# A helical minibinder against the glycerol operon regulatory protein

An exposed glutamate, with an arginine one helical turn away, marks this site on the glycerol operon regulatory protein. Beside it lies a small hydrophobic patch, and beyond that an arginine-rich tail.

Target sequence: MATTGTGSAQLTAVPPQPRSPAPTAPASTTTLIGSVQRAVRLLETVAGHDYGAPAKQLARETGLALPTTYHLLRTLVHEGYLRRDKGLFFLGRRQRG

Starting binder, 63 residues: SISEEIEDIAFQMTIVKLLMIGIQYRLQQGNLSPEERAELQRRKRRFERKFDRLKARLAAAAA

This is the structural model for those sequences.
């Protein structure tokens, strides 16, 4: 019941939560997009493995849950930044056939 | 094919270069502990060496 996939319209209406007074640090993390940060971290991590790495290892090294890691890796492969070969992830290249 | 190899190496060099640029930006922000700075500098040097290896492979493939 993807209810009711139309019933999911409320996903876009969640109001932001009030925040505590800022600490003395100048940086606020409220403007950062966490999934972009995690994707960049995964890309860096894969680039450090000359012979490829499986998703479980990448999840462990980045501290990400395995499902999150898999979703981000799949996105990076789809976008061409990574490739997958026999369960290992590598920096990508253009597929030719 | 050699053409595909050259394209693959060039693409990988581009990714590594972008990662080094990102690390350089983080080093310039001025809010890192000495340990964080040393870690990023080590990571940047590692990617510099990888970039040089890829560049050498590209030159050899194009010869």
């Amino acid at each position: 019941m993807a209810t009711t996939g139309t019933g999911s319209a409320q996903l876009t209406a969640v109001p932001p939560q009030p925040r505590s007074p800022a600490p003395t640090a100048p940086a606020s993390t409220t403007t950062l997009i966490g999934s972009v940060q995690r994707a960049v971290r995964l890309l860096e991590t894969v680039a450090g493995h000359d012979y490829g790495a499986p998703a479980k290892q990448l999840a462990r090294e980045t501290g990400l849950a395995l499902p999150t890691t898999y979703h981000l890796l799949r996105t990076l492969v789809h976008e061409g930044y990574l490739r997958r070969d026999k369960g290992l992830f590598f920096l990508g290249r253009r597929q030719r056939g | 094919s050699i053409s595909e190899e050259i394209e693959d190496i060039a693409f990988q060099m581009t990714i590594v270069k972008l990662l080094m640029i990102g690390i350089q930006y983080r080093l310039q922000q001025g809010n890192l502990s000495p340990e964080e700075r040393a870690e990023l500098q080590r990571r940047k040097r590692r990617f510099e060496r990888k970039f040089d290896r890829l560049k050498a492979r590209l030159a050899a493939a194009a010869a």

Helix 1 of the binder runs from the target's tail (G92 to R96), across the patch (L43, Y81 and L91), to the glutamate, E44. Helix 2 faces target E44, A47 and D50. All structures here are models, and the changes in binding are computed estimates that no experiment has checked. Each round makes one or two replacements in the incumbent, the best design so far.

## Round 1: F11->Y

Binder F11, on helix 1, rests against target G80, G92, R93 and R94. With tyrosine there, the design is expected to be a much stronger binder, and it becomes the incumbent.

The ring still lies along target G92 to R94, and Y11 adds a hydrogen bond to the G80 backbone. The pose shifts: binder E4, E7 and D8 gain polar contacts with the tail, while D8 loses its salt bridge to R93 and I15 eases off Y81. The new hydroxyl probably anchors the ring.

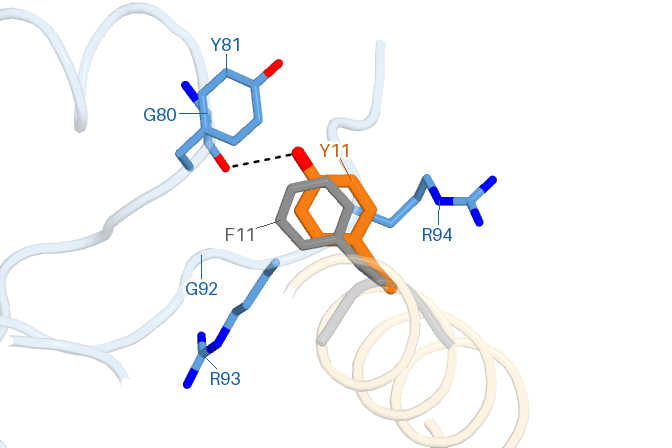
F11->Y, with the old side chain in gray, the new one in orange and target G80, Y81 and G92 to R94 in blue. Here and below, any dashes link polar atoms that lie close in one sampled model; the text goes by what most predictions agree on, which may be fewer bonds.

## Round 2: R26->I

On helix 1, binder R26 forms a salt bridge with target E44 while sitting near the like-charged R41. Isoleucine is predicted to impair binding severely.

The variant has no reliable docked position. Pairing with E44 may be worth more than relief from the nearby positive charge.

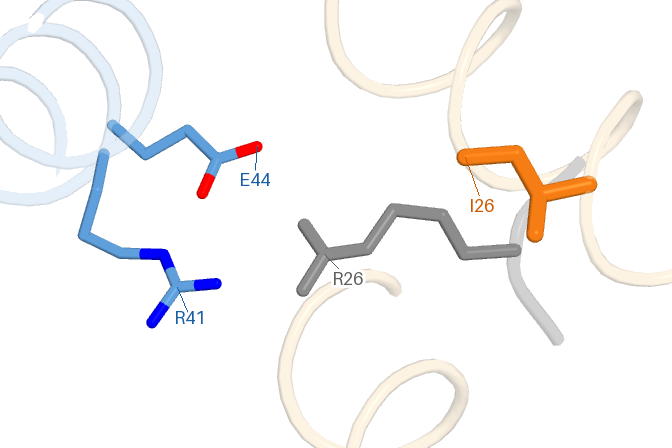
R26->I beside target R41 and E44.

## Round 3: Y11->Q

The incumbent's Y11 bonds to the target G80 backbone and covers G92 to R94. The calculation disfavors glutamine.

Q11 keeps the hydrogen bond but packs only against R93. Binder I15 settles onto the hydrophobic patch, while E4 lets go of target R96. The bond alone apparently cannot make up for the broad face of the ring.

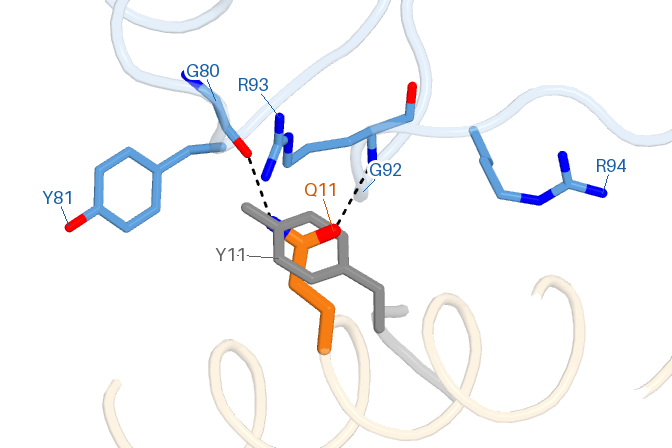
Y11->Q with target G80, Y81 and G92 to R94.

## Round 4: I15->S

Binder I15, midway along helix 1, only grazes target L43, Y81, L91 and G92. Serine brings a large predicted loss.

No dependable complex emerges. Despite its light contacts, isoleucine probably shields the hydrophobic patch in a way that a small polar side chain cannot.

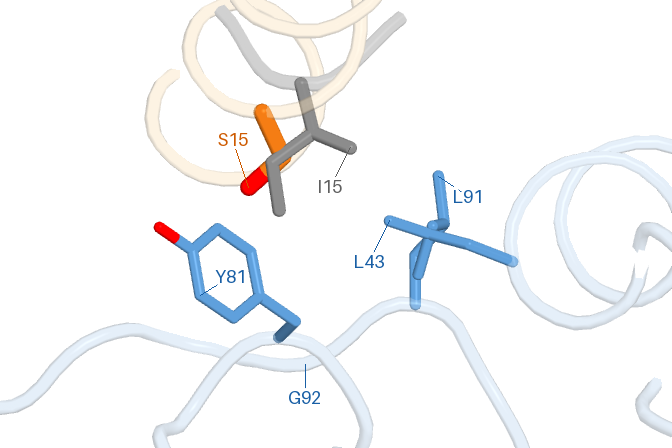
I15->S facing target L43, Y81, L91 and G92.

## Round 5: L19->A + K50->A

Binder L19, on helix 1, lies against target L43 and E44. K50, on helix 2, contacts target A47 and pairs with D50. The predicted effect of the two alanines is strongly negative.

The model cannot place this binder with confidence. Lost nonpolar contact, the lost salt bridge or both could be responsible.

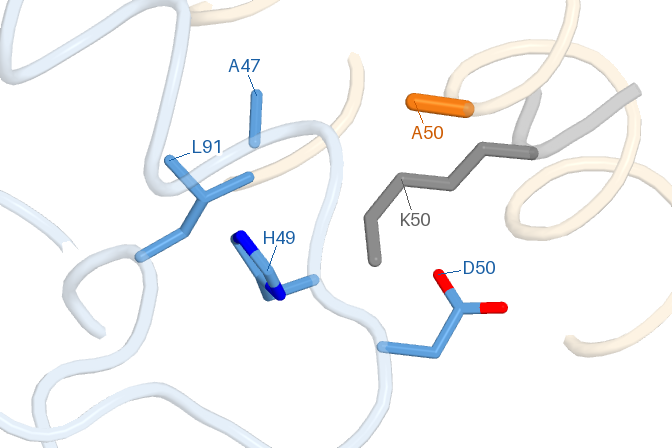
K50->A near target A47, H49, D50 and L91.

## Round 6: R43->A

From helix 2, binder R43 makes another salt bridge to target E44, also close to R41. The alanine variant is expected to be a far weaker binder.

Its placement is uncertain. Together with round 2, this suggests that E44 is best met by an arginine from each helix.

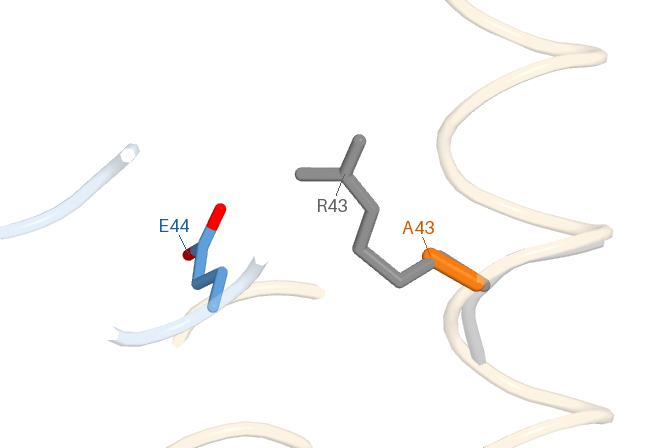
R43->A beside target E44, with the variant laid onto the incumbent's pose.

## Round 7: D8->S

Binder D8, early in helix 1, touches target R93, hydrogen-bonds to the R94 backbone and pairs with R96. Serine is heavily disfavored by the calculation.

No convincing binding mode remains. Being shorter and uncharged, serine is probably unable to hold both the backbone and an arginine of the tail.

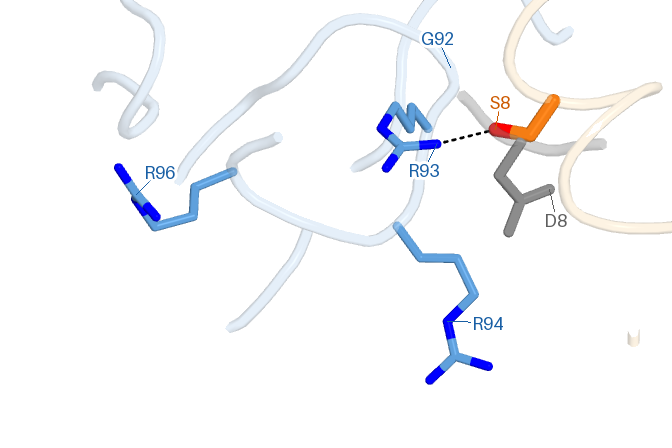
D8->S with target G92, R93, R94 and R96.

## Round 8: F47->L

Binder F47, on helix 2, presses against target E44 and A47. Leucine is predicted to improve binding greatly, and it joins Y11 in the incumbent.

L47 itself only brushes those residues, but binder I15 now packs against target L43 and Y81. Binder R43 gains contact with target R41, while R26 is no longer close to that charge. The smaller side chain may let the rest of the interface seat better.

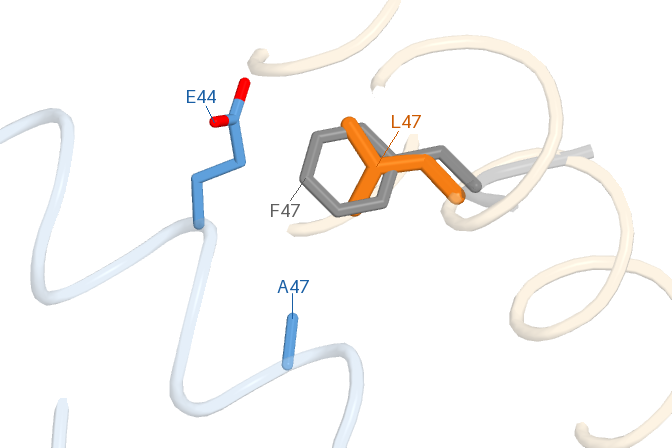
F47->L near target E44 and A47, with the old binder laid onto the new pose.

## Round 9: I23->W + K50->V

Binder I23, on helix 1, just reaches target E44, while K50 contacts A47 and pairs with D50. The result is a large predicted loss.

W23 packs against E44, and V50 keeps the A47 contact without the salt bridge. Losing that charge pair is a plausible cause, although the bulky tryptophan may also contribute.

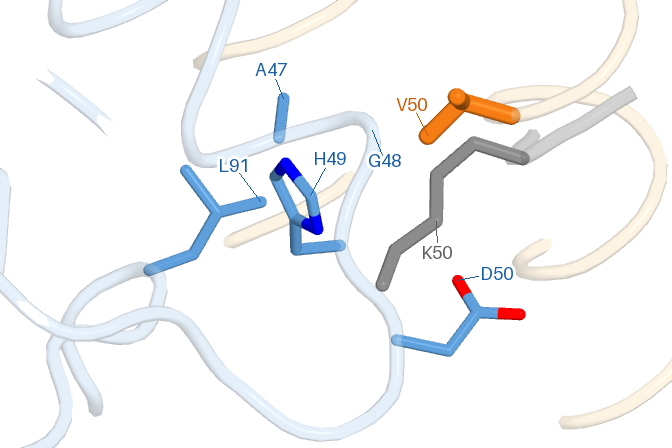
K50->V with target A47 to D50 and L91.

## Round 10: Y11->D + L47->Y

Binder Y11 links target G80 with the tail, and L47 sits lightly against E44 and A47. This pair is predicted to impair binding sharply.

The modeled complex is too uncertain to give contacts. Aspartate removes the ring at position 11 and tyrosine restores bulk at 47, so earlier rounds cast suspicion on both.

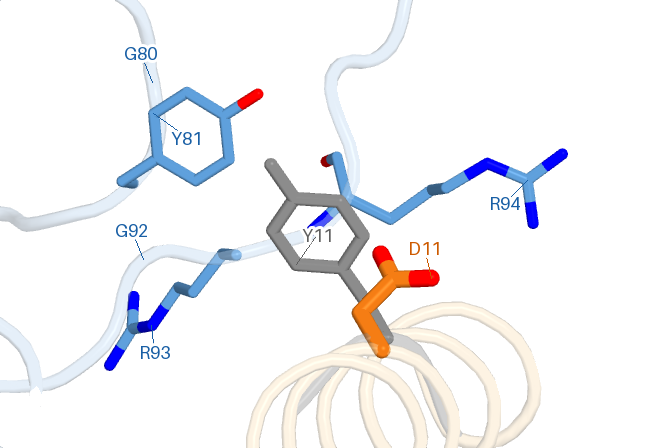
Y11->D among target G80, Y81 and G92 to R94, with the variant laid onto the incumbent's pose.

## Round 11: Q28->N

Binder Q28, near the end of helix 1, has no persistent contact with the target. Predicted binding is essentially unchanged, so the incumbent stays.

N28 makes no lasting contact either, as suits a conservative replacement outside the interface.

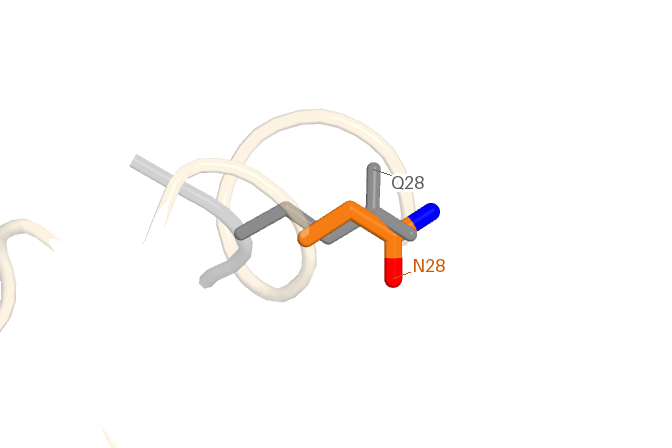
Q28->N, with no target residue close enough to draw.

## Round 12: G22->L

Binder G22, within helix 1, does not steadily engage the target. The predicted effect of leucine is neutral, and it is not carried forward.

L22 skims target V40, while binder R53 stops packing against D50. There seems to be room here for a side chain, but little for this one to grip.

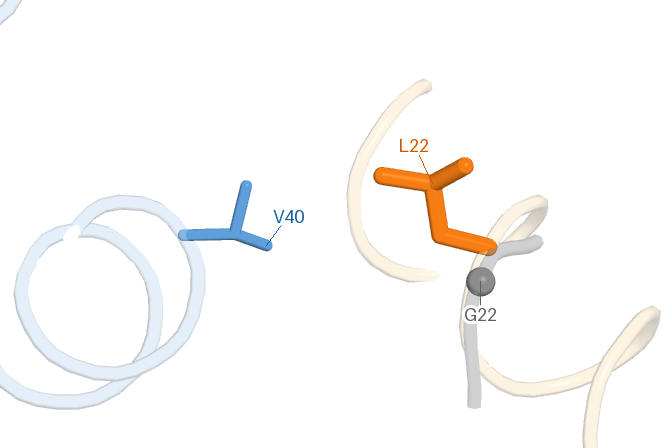
G22->L next to target V40.

## Round 13: Y11->F

Binder Y11 still bonds to target G80 and lies along G92 to R94, now with L47 present. Returning to phenylalanine is expected to give a much weaker binder.

F11 retains only the G92 contact, and binder E4 and D8 lose their salt bridges to target R96. Since only the hydroxyl is removed, this supports the idea that its hydrogen bond helps organize the contacts along the tail.

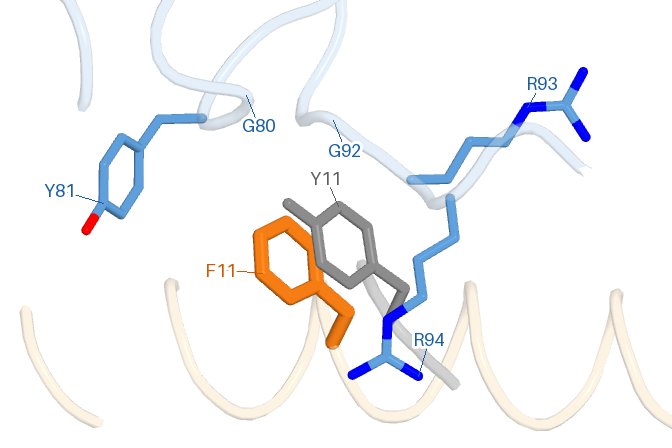
Y11->F beside target G80, Y81 and G92 to R94.

## Round 14: L18->G + I21->G

Neither L18 nor I21, both on binder helix 1, keeps up any contact with the target. The calculation favors the two glycines, and both enter the incumbent.

The new residues make no steady contact either, so the interface does not explain the gain, and neither can be credited alone. Glycine usually destabilizes helices, which calls for caution in generalizing.

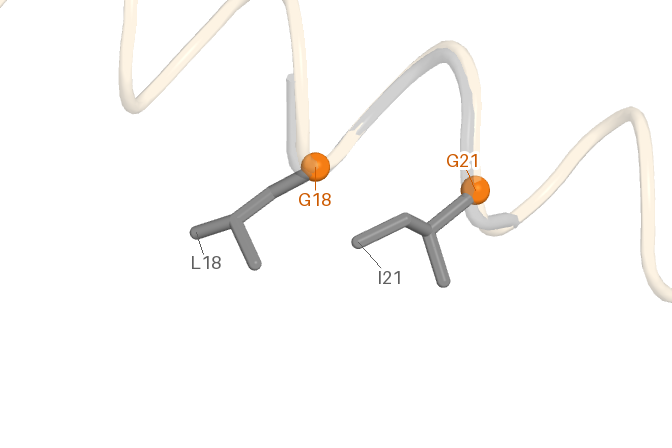
L18->G + I21->G, with no target residue near enough to show.

## Round 15: E4->M + R53->L

Binder E4, on helix 1, holds target R96 through packing, a salt bridge and a backbone hydrogen bond. R53, on helix 2, touches and pairs with target D50. Predicted binding stays about level, and the incumbent is retained.

Both salt bridges disappear, as does a hydrogen bond from binder K50 to the target A47 backbone. However, M4 keeps the backbone bond and both new residues keep their packing, which may suffice at these edges of the site.

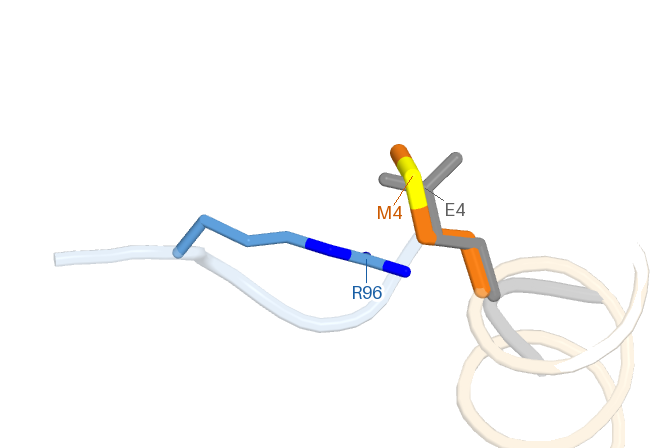
E4->M alongside target R96.

## Round 16: E4->K + V16->Q

Binder E4 pairs with target R96, while V16, further along helix 1, makes glancing contact with target A47 and L91. The predicted effect is strongly negative.

No trustworthy pose is found. Because methionine appears tolerated at position 4, repulsion between lysine and R96 is a likelier cause than the missing salt bridge. A polar glutamine beside nonpolar target residues could also be costly.

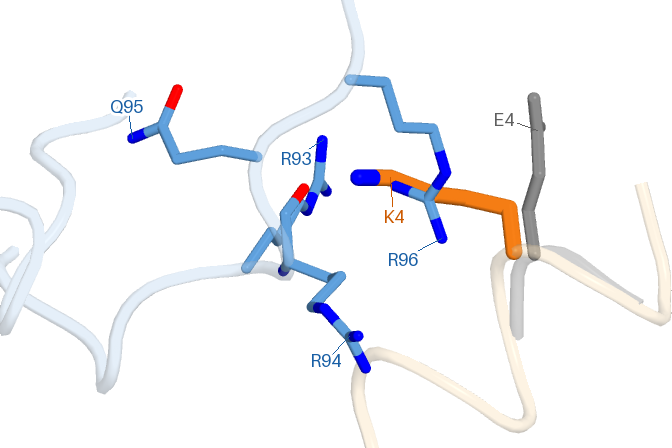
E4->K near target R93, R94, Q95 and R96, with the variant laid onto the incumbent's pose.

## The resulting design

The best design overall comes from round 14 and carries F11->Y + L18->G + I21->G + F47->L. It is expected to be a much stronger binder than the starting design, and its interface is modeled with confidence.

Final sequence: SISEEIEDIAYQMTIVKGLMGGIQYRLQQGNLSPEERAELQRRKRRLERKFDRLKARLAAAAA

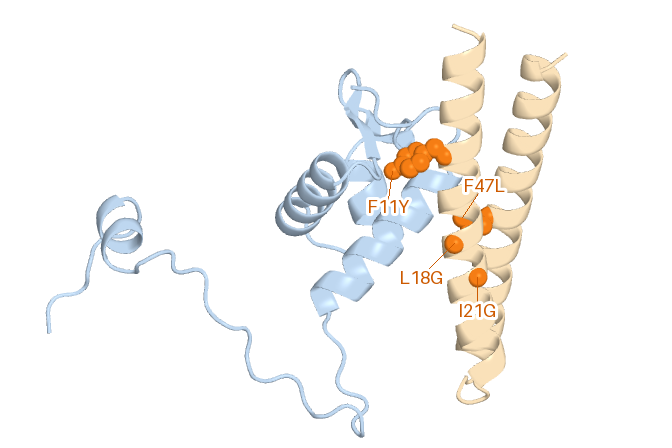
The final complex, with the target in pale blue, the binder in pale orange and the side chains that differ from the start as orange spheres.

## What this target wants

At the target's tail, the predictions favor tyrosine at binder position 11, which offers both a ring for G92 to R94 and a hydrogen bond to G80. They also favor aspartate at position 8, engaging the R94 backbone and R96. Over the hydrophobic patch they prefer a nonpolar binder residue, I15, probably supported by L19.

Target E44 is predicted to be best served by both binder arginines, R26 and R43, with leucine preferred to phenylalanine at position 47. Binder K50 opposite target D50 also looks useful, although it, like L19, is only ever replaced alongside another residue. The outer salt bridges from binder E4 and R53 appear dispensable, and the computed benefit of glycines at 18 and 21 remains unexplained.

The calculations argue against removing the ring or hydroxyl of binder Y11, shrinking D8 or I15 to serine, or giving up either arginine at target E44. More tentatively, they discourage a positive charge facing target R96.